Designing a minibinder for a bacterial head decoration protein

The target, head decoration protein: MTGPTVTPFTETWHAWGFVIWEPSDGMVTRSQITLAAGYGTITAGTVLGALLTGTGSVVALGTNTGNGTFGAITVGSQAALGNYSVIFEAPTEYVVLGPNGQEVGHGVTGAAFNAGGLGFTITAGGTAFVAGDSFALTVVGTEQYAPYDPTQNNGLQNACAILGSGYKNTASAAQLAAAIVRGPCRVNVGELVWGANVTTTPQQNAAIAALSALGIQAS

The starting binder, 64 residues long: SNYLLMPPKNKEELESMETYTVKYFDGTEKEIPKSDIESMQLDNDGETVFLKTKKGETILAFLR

The two are predicted to dock like this:
């Protein structure tokens, strides 16, 4: 395992202690995250929200027939980082697929698309799209996590992950960490850690419901 | 996240491998050479390693 023999008092880590069950030793459910600076010491089991800090860019497939264009792309706290596919099914209708291949939503040129944390409008050009025309939409940026805080409006009000790493000190700098970010999994609700501004049972229940929508079942 | 298929039991063995089979988030698999790896950092959970490639990709390995 690790280096020389040490005193067995690793209780301060309690990494992953809240996990009752998850498939494939965490390959499905866990992800690297960045914890934002300025939130002090954060321990395993802390329910996290994500700050709104993403940007999106788009590249058309070189063989597209249509010449319509994207307007500004907005990226909310719920959007996964990575590559999306925007695929036309008809001259004005398209589907958006997420980085893991799931359907994010359907849209129509000229109308705002708002789903999966993404917002944009595709404006038709002089040459109509045809079925199969596509775009690669890349979400990049620094999605950073901090304790769930239902009093905020910067993305932290939406619970979306649970810190799995041992404690992290974020007082002076952002920290790399590992977290549960999706299900299917089951976690011990009694092991969840709440930030100071989570002061009511309804606030905790809202976070648990948001986690349940991601497949993270607290019980 | 992109993750290492068939991870070894410790970071030392991970560092000694000549190639890494990575399953990417989009479901594709690629074998990448050790020369493409810039760094490896063991997390304070004692079992997660953050790998970074020279192209800036991040890959998780779960030591078990």
């Amino acid at each position: 395992m690790t280096g020389p023999t040490v005193t067995p008092f690793t209780e301060t880590w309690h990494a992953w202690g809240f996990v009752i069950w998850e498939p494939s030793d965490g390959m499905v459910t866990r992800s690297q995250i960045t914890l934002a600076a300025g939130y002090g010491t954060i321990t395993a089991g802390t329910v996290l929200g994500a700050l709104l800090t993403g940007t999106g860019s788009v590249v058309a497939l070189g063989t597209n027939t249509g010449n319509g264009t994207f307007g500004a792309i907005t990226v909310g706290s719920q959007a996964a980082l990575g590559n999306y596919s925007v695929i036309f099914e008809a001259p004005t209708e398209y589907v958006v697929l997420g980085p893991n291949g799931q359907e994010v939503g359907h849209g129509v040129t000229g109308a705002a698309f708002n789903a999966g944390g993404l917002g944009f409008t595709i404006t038709a050009g002089g040459t109509a799209f045809v079925a199969g025309d596509s775009f690669a939409l890349t979400v990049v940026g620094t999605e950073q996590y901090a304790p769930y805080d239902p009093t905020q409006n910067n993305g932290l009000q939406n619970a979306c992950a649970i810190l799995g790493s041992g404690y992290k000190n974020t007082a002076s700098a952002a920290q790399l960490a590992a977290a549960i970010v999706r299900g299917p999994c089951r976690v011990n609700v009694g092991e969840l850690v709440w930030g100071a501004n989570v002061t009511t049972t309804p606030q905790q229940n809202a976070a648990i419901a948001a986690l349940s929508a991601l497949g993270i079942q607290a019980s | 996240s992109n993750y290492l298929l068939m991870p070894p039991k410790n970071k030392e063995e991970l560092e000694s491998m000549e190639t890494y089979t990575v399953k990417y988030f989009d479901g594709t698999e690629k074998e990448i050479p050790k020369s493409d790896i810039e760094s490896m950092q063991l997390d304070n959970d004692g079992e997660t390693v953050f790998l970074k490639t020279k192209k800036g990709e991040t890959i998780l390995a779960f030591l078990r």

The site on the target combines strand residues Arg30 to Gln32 and Leu176 to Ala178, helical Met27, and loops bearing Trp16, Asp25, Gly26, Ser165 to Lys168 and Arg182. All structures and outcomes here are computed, not measured in an assay. Each design mutates the parent, meaning the best binder so far, and is compared with it.

1. What does G46W do in a binder loop where Gly46 has no lasting contact with the target? The design ranks far lower, and its placement on the target is uncertain. The loop may need glycine's flexibility or small size, though the contacts do not settle this.

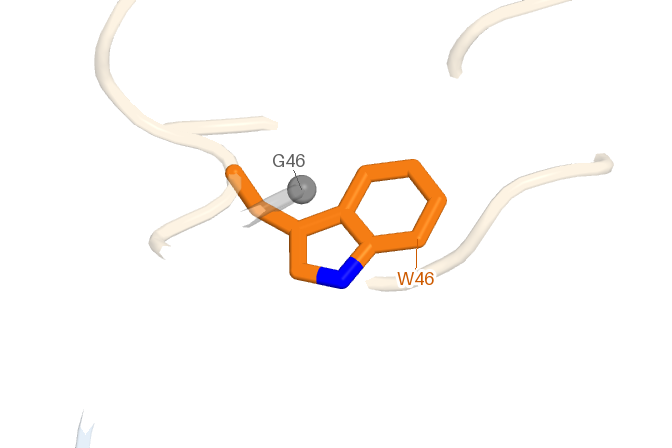
G46W, with no target residue near enough to draw; close-ups show the old side chain in gray, the new in orange and target residues in blue. Here and below, any dashes link polar atoms that lie close in one sampled model; the text follows the consensus of the predictions, so the two can differ.

2. How does D26W fare at binder Asp26, another loop residue without a persistent target contact? Predicted binding is much weaker, and no reliable binding mode emerges. No lost contact accounts for this; the aspartate may help shape the binder's own loop.

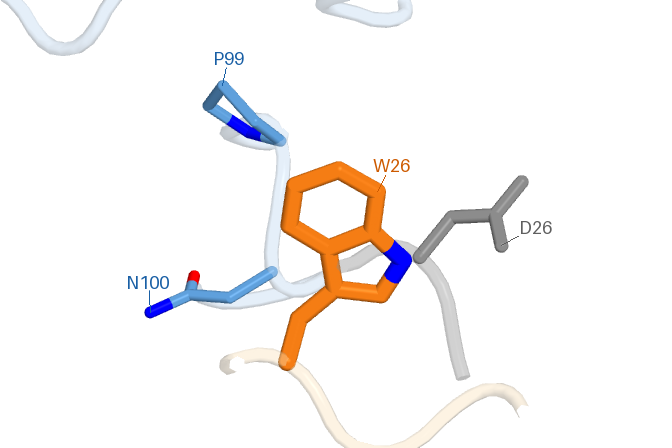
D26W, overlaid on the parent's pose, near target Pro99 and Asn100.

3. Binder Asn44, in a loop, rests against target Gly166 and hydrogen-bonds to the backbone of Gly166 and Tyr167, so what follows from N44E? The design ranks lower and cannot be placed with confidence. Glutamate is longer and lacks the amide's hydrogen-bond donor, so it probably fits this stretch of backbone less well.

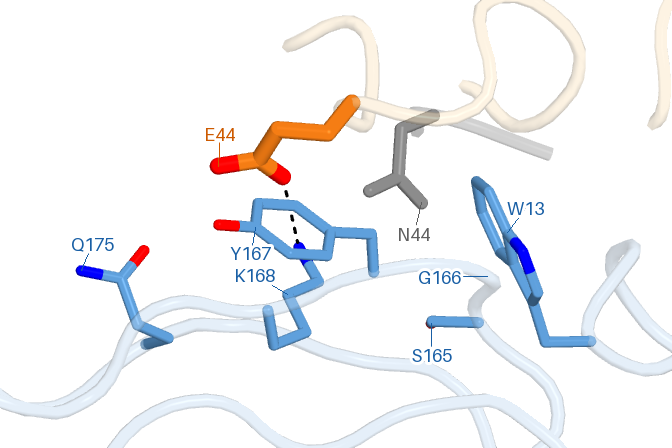
N44E beside target Ser165, Gly166, Tyr167 and Lys168.

4. What happens with F25L, where the binder's loop residue Phe25 lies against target Arg182? The ranking is essentially unchanged, and the parent stays. Leucine makes no consistent contact, which suggests that the ring's contact with arginine contributes little.

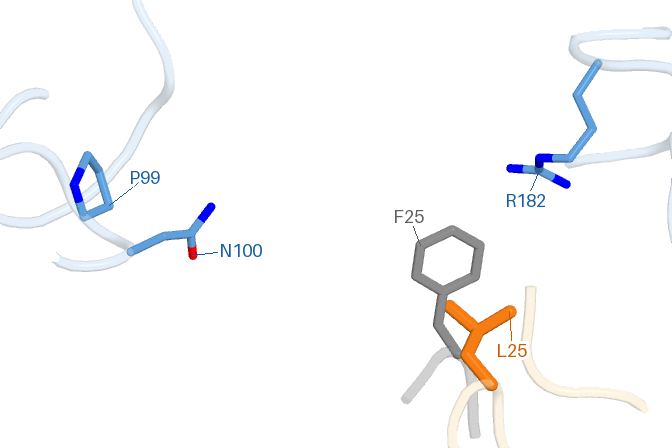
F25L with target Pro99, Asn100 and Arg182.

5. Leu60, on the binder's fifth strand, sits against target Ser31 and Gln32; how does L60Y compare? It ranks much lower, with no dependable pose. A large, rigid ring may be hard to fit where the binder's strand meets the target's.

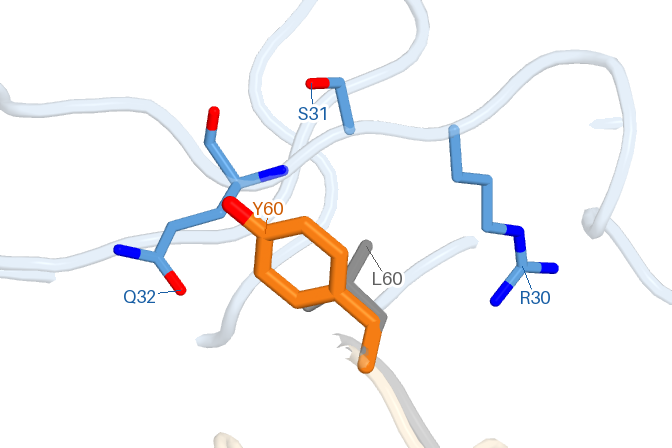
L60Y, overlaid on the parent's pose, with target Arg30, Ser31 and Gln32.

6. What comes of T58N on the same strand, where binder Thr58 touches target Gln32? The design is predicted to bind more tightly and becomes the parent. Asn58 also lies against Gln32. An amide may suit that polar neighbor, but no new hydrogen bond appears to explain the gain.

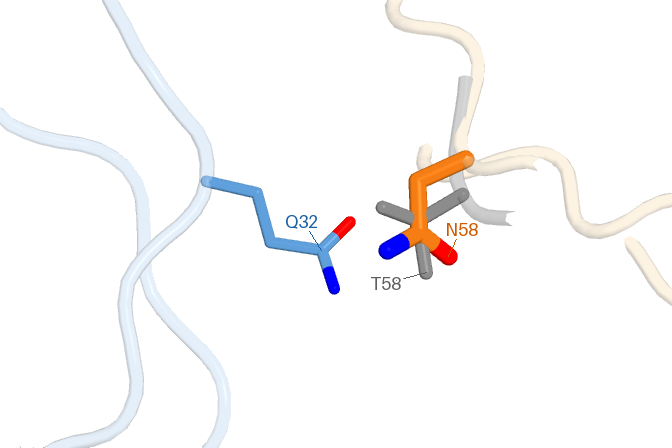
T58N beside target Gln32.

7. Further along that strand, binder Phe62 covers target Gly26, Met27 and Arg30, so what does F62K do? It ranks higher and is carried forward with T58N. Lys62 reaches target Asp25 and hydrogen-bonds to its backbone, while binder Leu60 gains contact with target Arg30. A flexible, positive side chain near an acidic residue plausibly outweighs both the lost ring and the nearby like charge of Arg30.

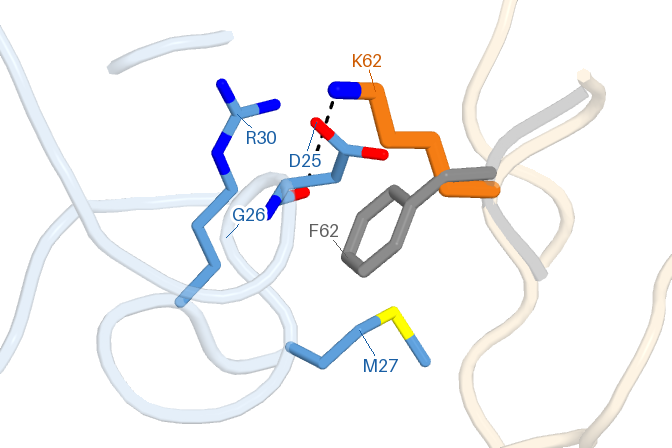
F62K with target Asp25, Gly26, Met27 and Arg30.

8. What is the effect of F50A on the binder's fourth strand, where Phe50 nestles against target Gln32, Leu176, Ala177 and Ala178? Predicted binding weakens sharply, and the pose becomes uncertain. A methyl group probably leaves most of this largely nonpolar patch uncovered.

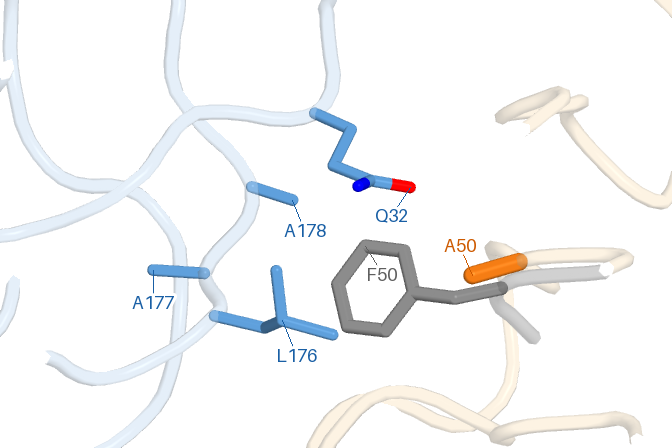
F50A, overlaid on the parent's pose, with target Gln32 and Leu176 to Ala178.

9. Binder Leu4, in the N-terminal loop, only grazes target Met27; where does L4P rank? It ranks lower than the parent. Pro4 keeps no regular contact, while binder Phe25 picks up contacts with target Val28 and Arg182. Proline's constrained backbone may reshape the loop and shift how the binder sits.

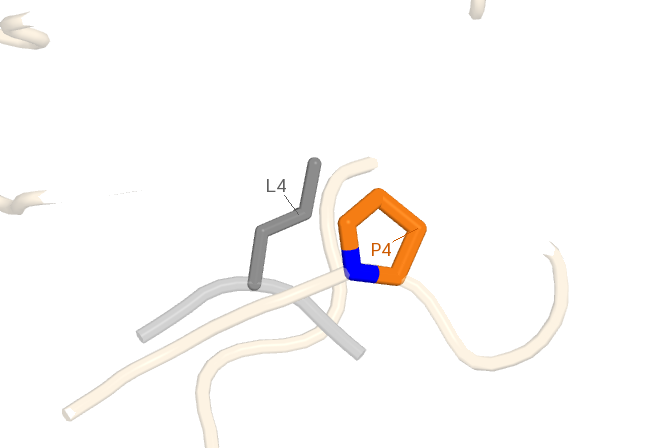
L4P, with the parent overlaid on the new pose and no target residue near enough to draw.

10. What does S1E do at the binder's N-terminus, where Ser1 hydrogen-bonds to target Ser31 and the backbone of Arg30? The design ranks about level with the parent, which is kept. Glu1 touches and hydrogen-bonds to Ser31 but lacks the bond to Arg30. The chain end seems able to accommodate either polar residue.

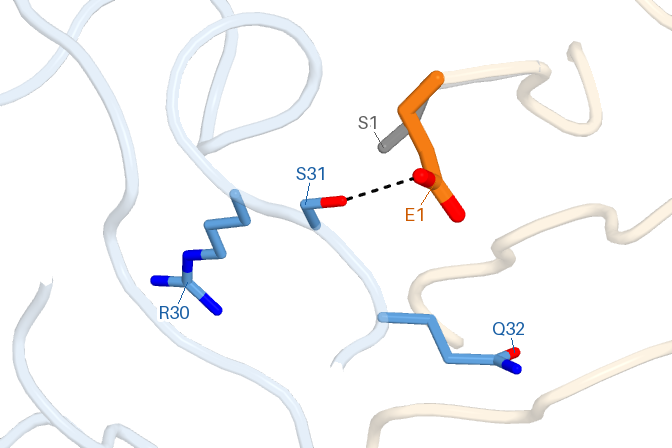
S1E with target Arg30, Ser31 and Gln32.

11. How does N44Q fare, lengthening the binder amide that bonds to the backbone of target Gly166 and Tyr167? It is predicted to bind more weakly. Gln44 keeps the Tyr167 bond but trades Gly166 for contact and a hydrogen bond with target Lys168. Binder Glu47 loses its salt bridge to target Arg30, and binder Lys62 its bond to target Asp25. Since glutamate also ranks lower here, extra length is a likely shared problem.

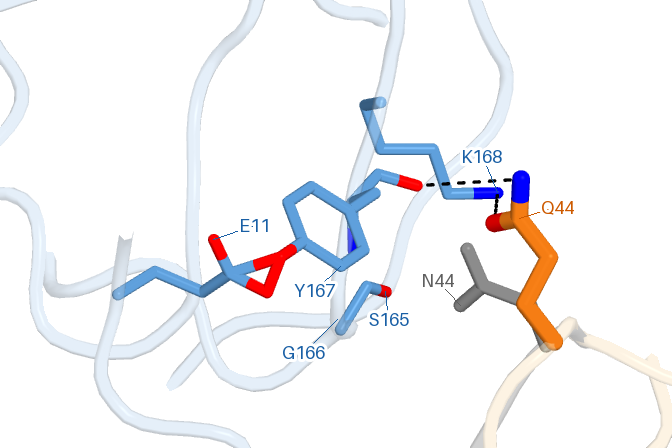
N44Q with target Glu11 and Ser165 to Lys168.

12. What about F50V, which puts a branched hydrocarbon where binder Phe50 meets target Gln32 and Leu176 to Ala178? The design falls far down the ranking and has no trustworthy pose. Being nonpolar is apparently not enough, as valine lacks the ring's reach and breadth.

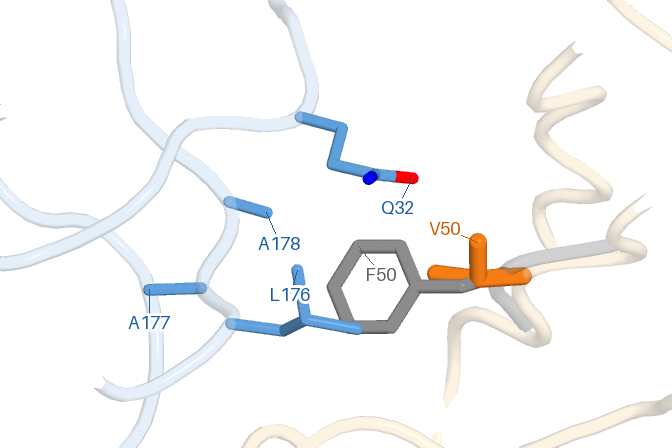
F50V, overlaid on the parent's pose, with target Gln32 and Leu176 to Ala178.

13. And how does F50N do, offering a polar amide to the same target residues? It too ranks far lower. Asn50 touches and hydrogen-bonds to target Gln32 but leaves Leu176 to Ala178 behind. Binder Asn58 loses its Gln32 contact, and binder Asn44 gains one with target Lys168. Together, the substitutions at position 50 suggest that covering the nonpolar patch matters more than adding a hydrogen bond.

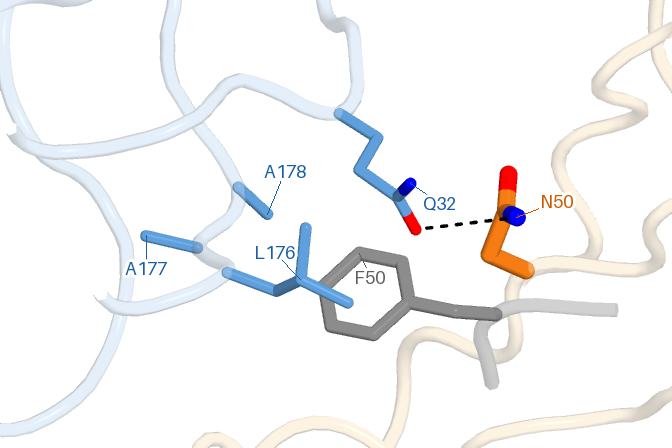
F50N with target Gln32 and Leu176 to Ala178.

14. In the binder's N-terminal loop, Tyr3 leans on target Met27; what does Y3W change? Predicted binding tightens, and this design becomes the parent, retaining T58N and F62K. Trp3 spreads over target Gly26, Met27 and Arg30 and hydrogen-bonds to the Met27 backbone. The broader ring seems to repay the losses elsewhere: binder Leu60 no longer touches target Arg30, and binder Lys62 gives up its bond to the backbone of target Asp25.

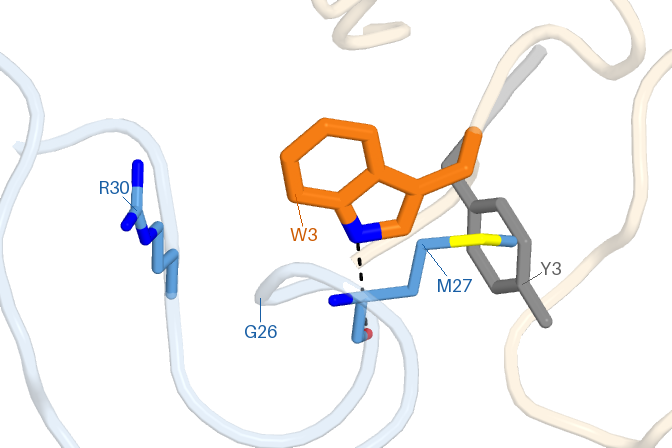
Y3W with target Gly26, Met27 and Arg30.

15. With binder Trp3 now spanning target Gly26, Met27 and Arg30, what follows from W3L? The design is predicted to bind far more weakly. Leu3 reaches only Met27, and its side chain cannot form a hydrogen bond. This supports the idea that the position rewards a broad aromatic surface with a donor.

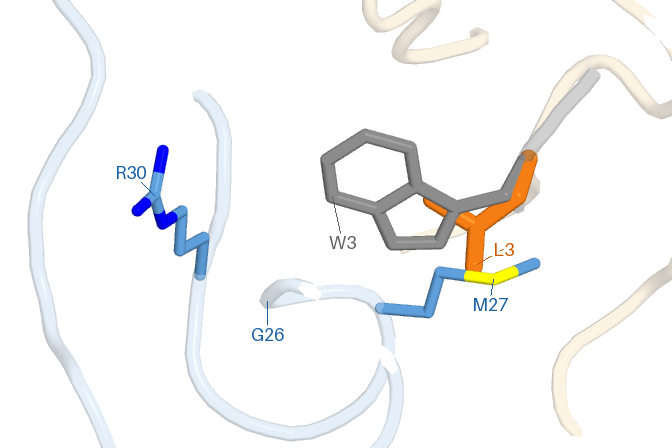
W3L with target Gly26, Met27 and Arg30.

16. What does R in place of F, the mutation F25R, do where binder Phe25 touches target Arg182? The ranking hardly moves, and the parent is retained. Arg25 brings a like charge near Arg182, and binder Ser1 loses its bond to the backbone of target Arg30. As with leucine, the tolerance suggests that position 25 carries little of the interface.

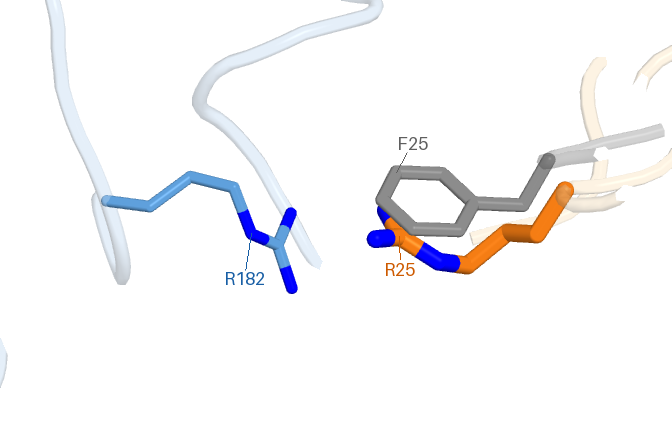
F25R beside target Arg182.

17. Thr48, on the binder's fourth strand, just brushes target Trp16 and Ala178; how does T48A compare? It ranks far lower and is not kept. Ala48 retains only a faint contact with Ala178. Binder Leu60 regains target Arg30, but binder Trp3 loses its bond to target Met27, and binder Asn44 loses its Gly166 contact and Tyr167 bond on the target. Threonine, which favors strands, may hold the binder in a shape that lets these other contacts form.

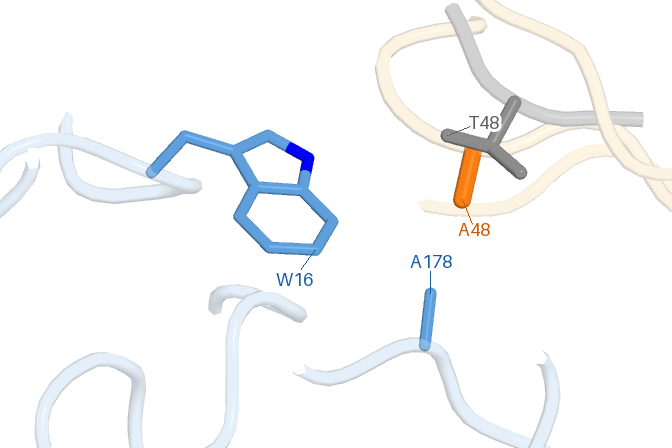
T48A with target Trp16 and Ala178.

The best design overall comes from step 14 and carries Y3W/T58N/F62K. It ranks far higher than the starting binder, and its interface is predicted with confidence.

Its sequence: SNWLLMPPKNKEELESMETYTVKYFDGTEKEIPKSDIESMQLDNDGETVFLKTKKGENILAKLR

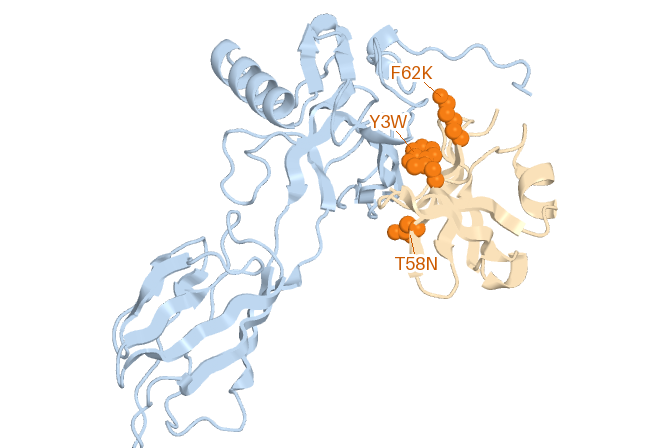
The final complex, with the target in pale blue, the binder in pale orange and the side chains that differ from the start as orange spheres.

For this target, the predictions favor large aromatic side chains at two binder positions: Phe50 over target Gln32 and Leu176 to Ala178, and Trp3 over target Gly26, Met27 and Arg30. They also favor a short amide at binder position 44 for the target backbone at Gly166 and Tyr167. Along the binder's fifth strand, they prefer Asn58 by target Gln32, Leu60 by target Ser31, and Lys62, which forms a salt bridge with target Asp25 in the final model.

Binder Asp43 and Glu47 form salt bridges with target Lys168 and Arg30 respectively, and binder Asp45 hydrogen-bonds to target Trp16, but no mutation tests their worth. Binder positions 1 and 25 tolerate the changes tried.

The predictions argue against smaller side chains at binder positions 3 and 50, longer ones at 44, tyrosine at 60 and proline at 4. They also disfavor tryptophan in place of Asp26 or Gly46 and alanine in place of Thr48, so a binder residue with little target contact is not necessarily free to change.